# A helical minibinder against the nucleoid-associated protein BGO68_06330

The target is BGO68_06330, a nucleoid-associated protein from Amoebophilaceae, or possibly one domain of it. Its binding site combines one face of a helix, the loop leading into that helix, and a nearby strand and turn.

The target sequence is MKDFMQMLSQVKEAQAKIQEVQQKVAQLQATGESGAGLVQVTVNGNKKILHIQIDPSIIQADEQQTLQDLIVAAVNMAMQRVDAKIKEMVQAHTAGVLGNLPVDLLL

The 86-residue starting binder is SLRERARGLHRQAAQAETAEEQIRVEMRYAEFAIENAEETSADPRAERIRAKGALLGLRVELGKSQGDPEEALREAREFEQEVLNS

Modelled complex:
């Protein structure tokens, strides 16, 4: 009986922690740049694009391929940067949860 | 030419598939800005300082992507010293 109730409590604590991490992930943002800042893209941890800034110098009909290439590059850079932030956040929260758990409870 | 080199960089940027490739292409953009600051900026000294700073950040980021953060930090400290001496 006690072991079952302790197990249920640990499951509820883990679920609450997962929800907290998910909320923090959604708030993470990263900016990717391309062409030395000609295009900048901001995304969040849910992989939603929040903002695109484009230097007016490449907004020309004869620069269409350049603009497209730089947008692709900036989005991909933003996505890889937010992934790195998510990984770091998850590791920090996992370490905190595991580090606070007494070894005697695990045995 | 300047335009031909820039066009090649744009193509490389679009083709980069890994984090390392993406970081290295942006490093090439920073190097391009340093090399051509006289032609591309009203204040070439400020542009070179900005671009050298961007290159520093990208080198640190590259080291993290490769799983060697101590080497990345060592390279960043060496580069910072070079900027201070320039």
């Amino acid at each position: 009986m006690k072991d079952f109730m302790q197990m249920l409590s640990q499951v509820k604590e883990a679920q609450a922690k997962i929800q907290e991490v998910q909320q923090k992930v959604a708030q993470l943002q990263a900016t990717g740049e391309s062409g030395a800042g000609l295009v900048q893209v901001t995304v969040n941890g849910n992989k939603k694009i929040l903002h695109i800034q484009i230097d007016p110098s490449i907004i020309q009909a004869d620069e269409q391929q350049t603009l497209q290439d730089l947008i692709v590059a900036a989005v991909n850079m933003a996505m890889q940067r937010v992934d790195a932030k998510i990984k770091e956040m998850v590791q920090a929260h996992t370490a905190g949860v595991l580090g606070n758990l007494p070894v005697d409870l695990l045995l | 030419s300047l335009r031909e080199r820039a066009r090649g960089l744009h193509r490389q940027a679009a083709q980069a598939e890994t984090a390392e490739e993406q970081i290295r292409v942006e490093m090439r953009y920073a190097e391009f800005a340093i090399e051509n600051a006289e032609e591309t900026s009203a204040d070439p000294r400020a542009e070179r300082i900005r671009a050298k700073g961007a290159l520093l950040g990208l080198r640190v980021e590259l080291g993290k992507s490769q799983g060697d953060p101590e080497e990345a930090l060592r390279e960043a400290r060496e580069f910072e010293q070079e900027v201070l001496n320039s």

All structures and outcomes are computational predictions, and none has been confirmed by experiment. Each variant is built from and compared with the parent sequence, meaning the best design up to that point.

## The strand, the turn and their flanks

The first variant combines three binder swaps, His10Phe, Ala14Ser and Glu26Lys. In helix 1, His10 rests against target Thr66 and Leu70, and Ala14 against Asp69. In helix 2, Glu26 touches target Ser34 and Met77 and hydrogen-bonds to the Gly35 backbone. With these swaps, the complex is predicted to form far less readily. No reliable binding mode emerges. The charge reversal may disrupt the backbone bond, but its effect is not isolated.

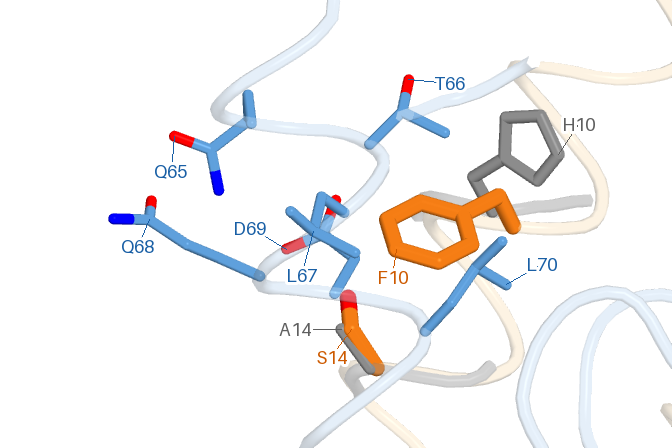
His10Phe and Ala14Ser overlaid on the parent pose near target Thr66, Asp69 and Leu70, with old side chains gray, new ones orange and target residues blue. In every panel, a dashed line is a polar contact in that particular model; the text follows the consensus of the predictions, so the two can differ.

His10Phe next accompanies Glu26Asp and Glu61Phe. Binder Glu61, in helix 3, hydrogen-bonds to target Gln80 and forms a salt bridge with Arg81. As a result of the three swaps, predicted affinity decreases. The binder's placement is uncertain, and although phenylalanine cannot form a salt bridge, any of the changes could be responsible.

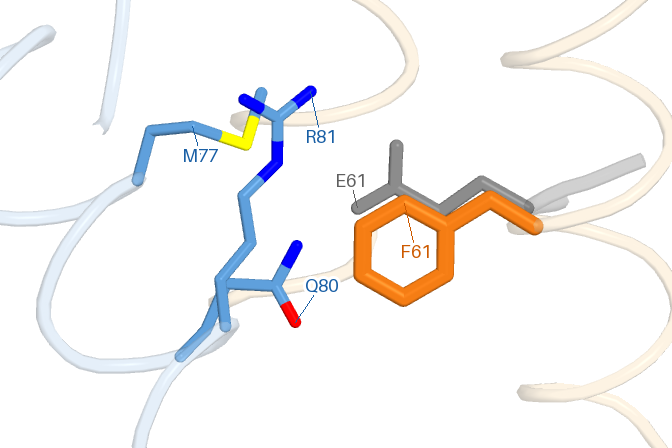
Glu61Phe overlaid on the parent pose beside target Met77, Gln80 and Arg81.

Glu26Ile alone replaces the carboxylate at the target's Gly35 turn with a branched hydrocarbon. This variant performs far worse than the parent sequence in the prediction and has no dependable pose. Isoleucine cannot accept a hydrogen bond, which suggests that nonpolar contact is an inadequate substitute here.

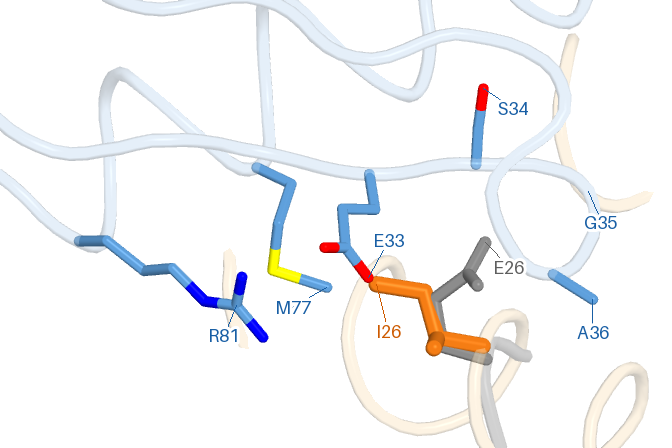
Glu26Ile overlaid on the parent pose near target Ser34, Gly35 and Met77.

Glu26Asp alone keeps the charge facing that turn but shortens the side chain by one methylene. Upon this swap, the modelled complex forms far less readily, and no clear arrangement is found. Charge thus appears insufficient: the carboxylate probably needs the length of glutamate to reach the target backbone.

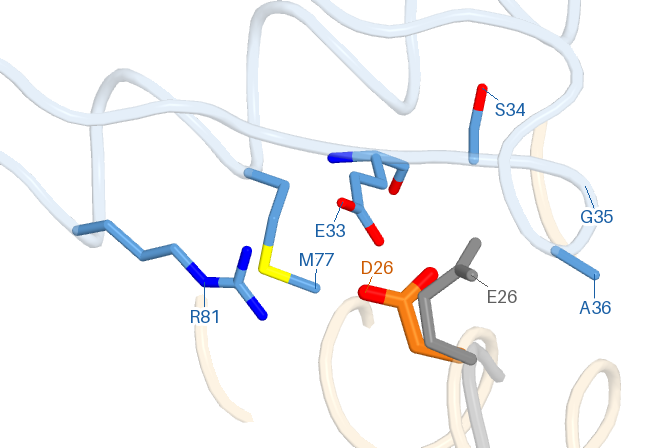
Glu26Asp overlaid on the parent pose near target Ser34, Gly35 and Ala36.

Glu26Val puts a small nonpolar residue in place of the same contacts with target Ser34, Gly35 and Met77. Computed affinity drops sharply, with the binder's position unresolved. Valine lacks both length and a polar tip, so the three single swaps together suggest that position 26 needs both.

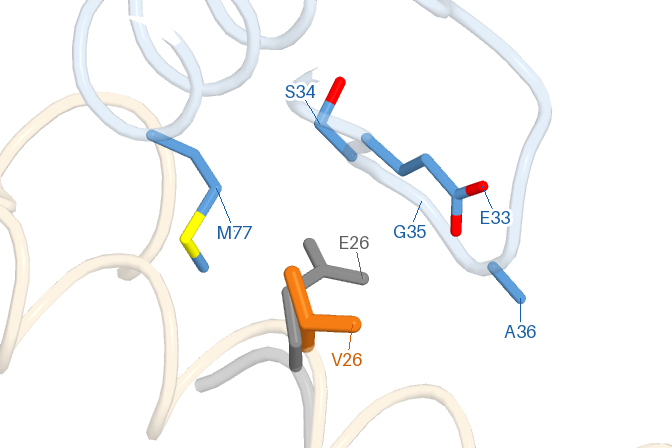
Glu26Val overlaid on the parent pose near target Ser34, Gly35 and Met77.

## The face of the target helix

Gln22Arg lengthens and charges a residue of binder helix 2 that lies against target Asn76. Against the target, this variant is predicted to perform far worse than the parent sequence. It yields no trustworthy pose, perhaps because a long cationic side chain is hard to accommodate on this uncharged patch.

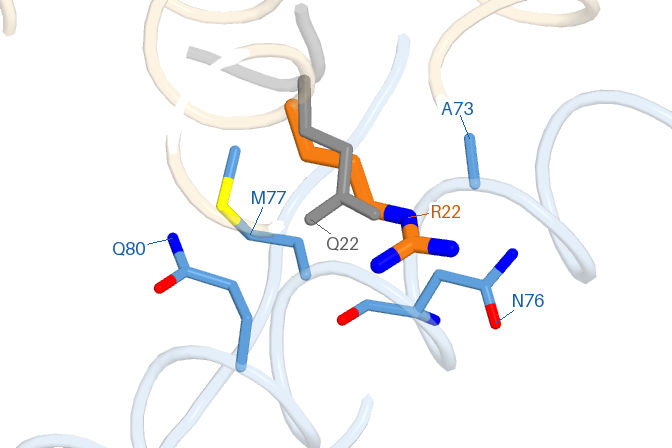
Gln22Arg overlaid on the parent pose beside target Ala73, Asn76 and Met77.

His10Tyr, Gln22Asn and Glu26Asp together alter the binder's contacts with target Thr66 and Leu70, with Asn76, and with the turn. The complex is expected to form less readily, and its geometry is uncertain. Glu26Asp could account for the loss, although no contacts explain why the decline is milder than with that swap alone.

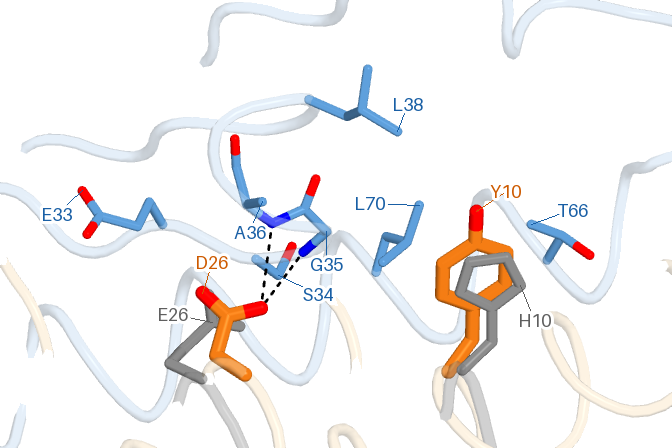
Glu26Asp and His10Tyr with target Ser34, Gly35, Thr66 and Leu70.

Another variant joins Glu26Asp to Ala13Phe and Ala19Ile. Binder Ala13 only grazes target Ala73, while Ala19 sits against Gln80. Predicted affinity falls steeply, and the binder finds no settled position. The larger residues might crowd the target helix, but Glu26Asp causes a large loss even without them.

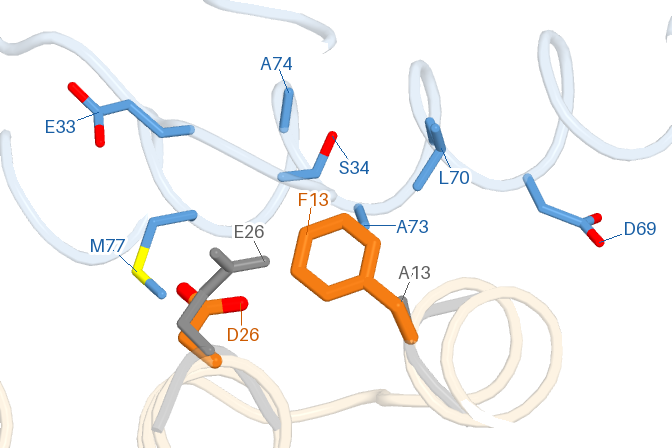
Glu26Asp and Ala13Phe overlaid on the parent pose near target Ser34, Leu70 and Ala73.

Gln22Phe exchanges the amide lying against target Asn76 for an aromatic ring. The variant performs far better than the parent sequence in the model and becomes the new parent. Phe22 packs against target Ala73 and Met77, and covering this nonpolar patch probably helps seat the binder.

Contacts also change elsewhere. Binder Arg3 gains a salt bridge with target Asp62, Arg7 bonds to the Asp62 backbone, and Arg11 meets Asp69. Binder Ala19 no longer packs against target Gln80, Glu26 leaves Met77, and Glu61 loses its hydrogen bond to Gln80.

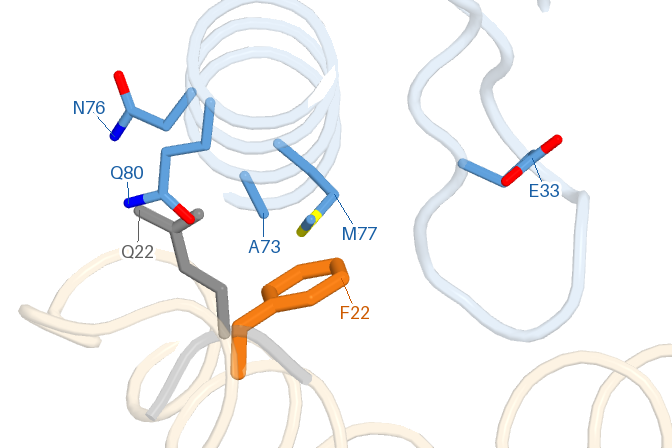
Gln22Phe beside target Ala73, Asn76 and Met77.

Ala30Ser adds a hydroxyl at a position in binder helix 2 with no persistent target contact. With this swap, the complex is predicted to form about as readily, and the parent sequence is retained. Ser30 merely brushes target Ala36, apparently too lightly to matter.

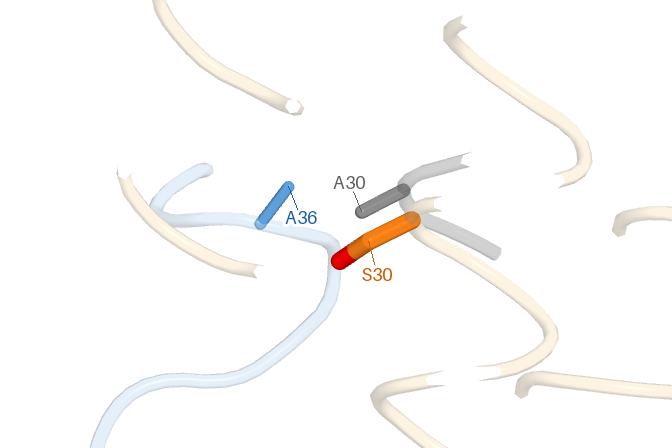
Ala30Ser next to target Ala36.

Phe22Val replaces the ring covering target Ala73 and Met77 with a short, branched side chain. Modelled affinity decreases greatly. Val22 makes no lasting contact and the binder shifts. Binder Glu26 loses a hydrogen bond to the target Ala36 backbone, while Arg50 loses its bond to Gly35 and its contact with Leu38. Hydrophobicity alone seems insufficient at position 22, where the side chain presumably must also span the gap to the target.

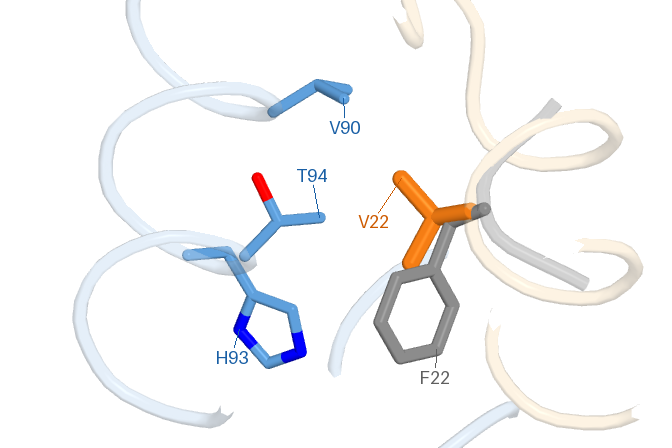
Phe22Val with the old binder overlaid on the new pose, near target Val90, His93 and Thr94.

## Polar contacts around the helical face

Arg7Gln, Ala14Arg and Arg50Lys are introduced together. Binder Arg7 bonds to the target Asp62 backbone and pairs with Glu63, and Ala14 fits against Asp69 and Val72. Arg50, in binder helix 3, hydrogen-bonds to the backbone of target Gly35 and Ala36 and lies against Leu38. The variant is computed to perform far worse than the parent sequence, with no credible pose. A lost salt bridge, crowding at position 14 and poorer bonding to the turn are all possible causes.

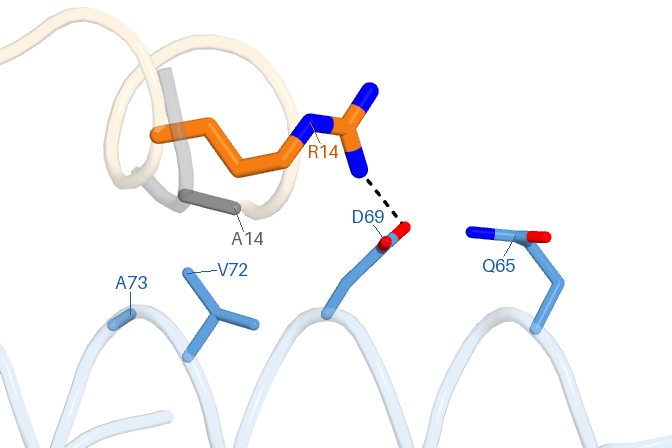
Ala14Arg near target Gln65, Asp69 and Val72.

The combination of Ala19Met, Glu26Ala and Arg50Glu changes both binder side chains that bond to the target's Gly35 and Ala36, along with Ala19, whose backbone bonds to Gln80. The modelled complex forms far less readily and has no well-defined geometry. Disrupted bonding to the turn is a plausible cause, although the individual effects remain unknown.

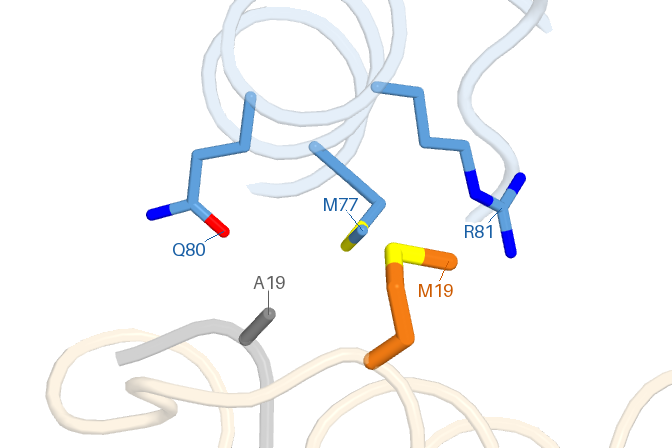
Ala19Met overlaid on the parent pose near target Met77, Gln80 and Arg81.

Arg11Lys changes a residue of binder helix 1 that touches target Gln65 and forms a salt bridge with Asp69. Predicted affinity holds, and the parent sequence stays. Lys11 only skims Asp69, so this particular bridge seems to add little, though a nearby positive charge may still be useful.

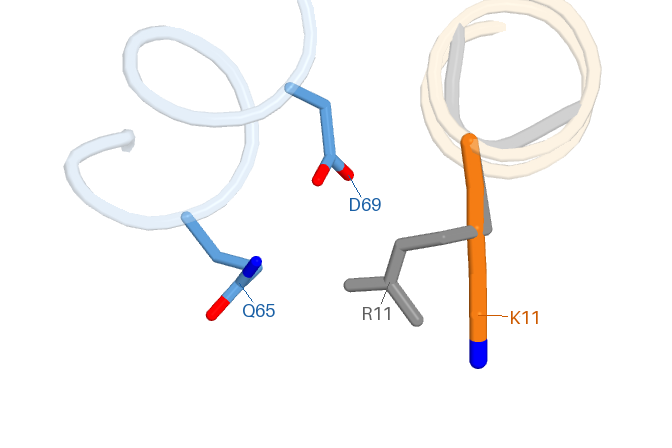
Arg11Lys beside target Gln65 and Asp69.

Glu26Asp, Arg50Gln and Glu61Asp shorten the two binder residues bonded to the turn and the one paired with target Arg81. This variant is expected to perform far worse than the parent sequence. Its binding mode is unresolved. The result agrees with the earlier sensitivity of position 26, without revealing what the other swaps contribute.

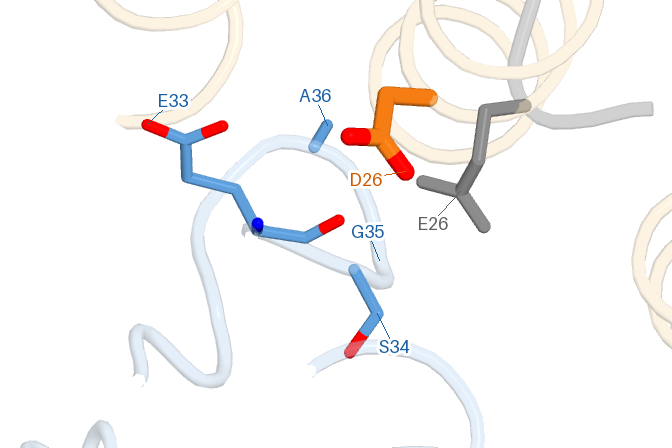
Glu26Asp overlaid on the parent pose near target Ser34, Gly35 and Ala36.

Arg3Leu removes salt bridges to target Asp62 and Glu63, and is combined with Arg50Lys at the turn and Glu61Asp opposite Arg81. Upon these swaps, the complex is predicted to form less readily. Binder Leu3 scarcely reaches target Glu63, and Lys50 only grazes Ala36 and Asp55. Asp61 keeps the bridge to target Arg81, and binder Lys64 gains one to Glu88, but Arg7 and Glu26 lose their backbone bonds to Asp62 and Ala36, respectively. Weaker anchoring at the two target loops is the likely reason, though no single swap is isolated.

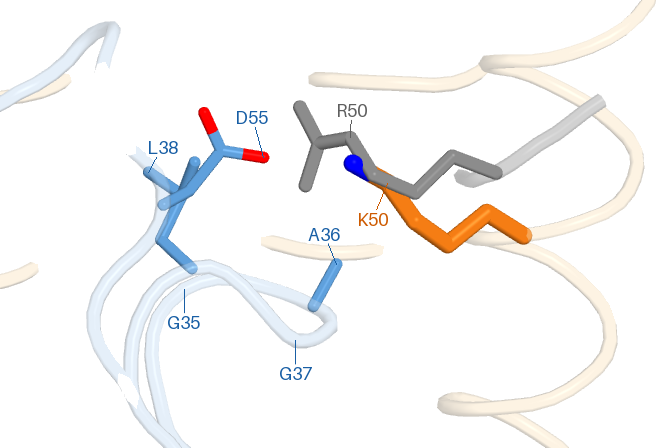
Arg50Lys near target Gly35, Ala36, Leu38 and Asp55.

Gln12Arg and Ala30Ser change two binder residues without persistent target contacts, while Phe22Gln restores the original amide in place of the ring on target Ala73 and Met77. As a result of these swaps, predicted affinity increases, and all three are carried forward. Gln22 now hydrogen-bonds to the Ala73 backbone and packs against Met77. Arg12 remains out of contact, and Ser30 just brushes target Ala36. Binder Ala19 regains its packing against target Gln80 and Ile23 meets Met77, whereas Glu26 loses its bond to Ala36 and Arg50 its contacts with Gly35 and Leu38. The fit around Met77 may help, but the contacts do not explain why glutamine sits differently here than at the start.

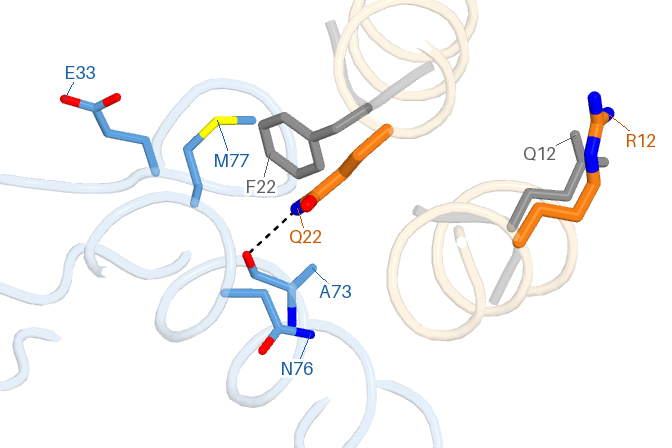
Phe22Gln and Gln12Arg, shown with target Ala73, Asn76 and Met77.

## The interface as a whole

This last variant is the best design overall. Its interface is confidently modelled and it is predicted to bind far better than the starting binder, although it differs only by Gln12Arg and Ala30Ser, a pair whose benefit direct contacts leave largely unexplained.

Its sequence is SLRERARGLHRRAAQAETAEEQIRVEMRYSEFAIENAEETSADPRAERIRAKGALLGLRVELGKSQGDPEEALREAREFEQEVLNS

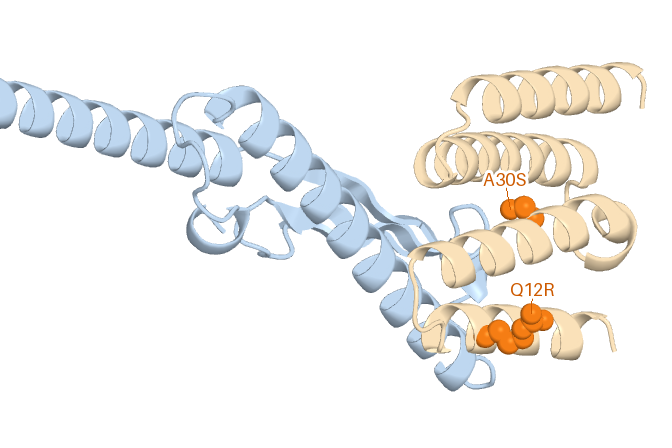
The final complex, with the target pale blue, the binder pale orange and side chains that differ from the start as orange spheres.

The predictions most clearly favor glutamate at binder position 26, reaching the target Gly35 backbone. Beside it, binder Arg50 bonds to the target Ala36 backbone, and Tyr29 and Ala54 pack against the turn. Position 22 suits an uncharged side chain that reaches target Ala73 and Met77: phenylalanine, or glutamine when accompanied by Arg12 and Ser30.

Other preferences rest on modelled contacts and combined swaps, and are less certain. They include arginine at binder position 7 for target Asp62 and Glu63, histidine at 10 against Thr66 and Leu70, small residues at 14 and 19, a nonpolar residue at 23 against Met77, and an acid at 61 opposite Arg81. Position 11 accepts either arginine or lysine. The predictions argue against shorter or nonpolar residues at position 26, against arginine or valine at 22 and, more tentatively, against replacing the arginines that hydrogen-bond to the target's loops.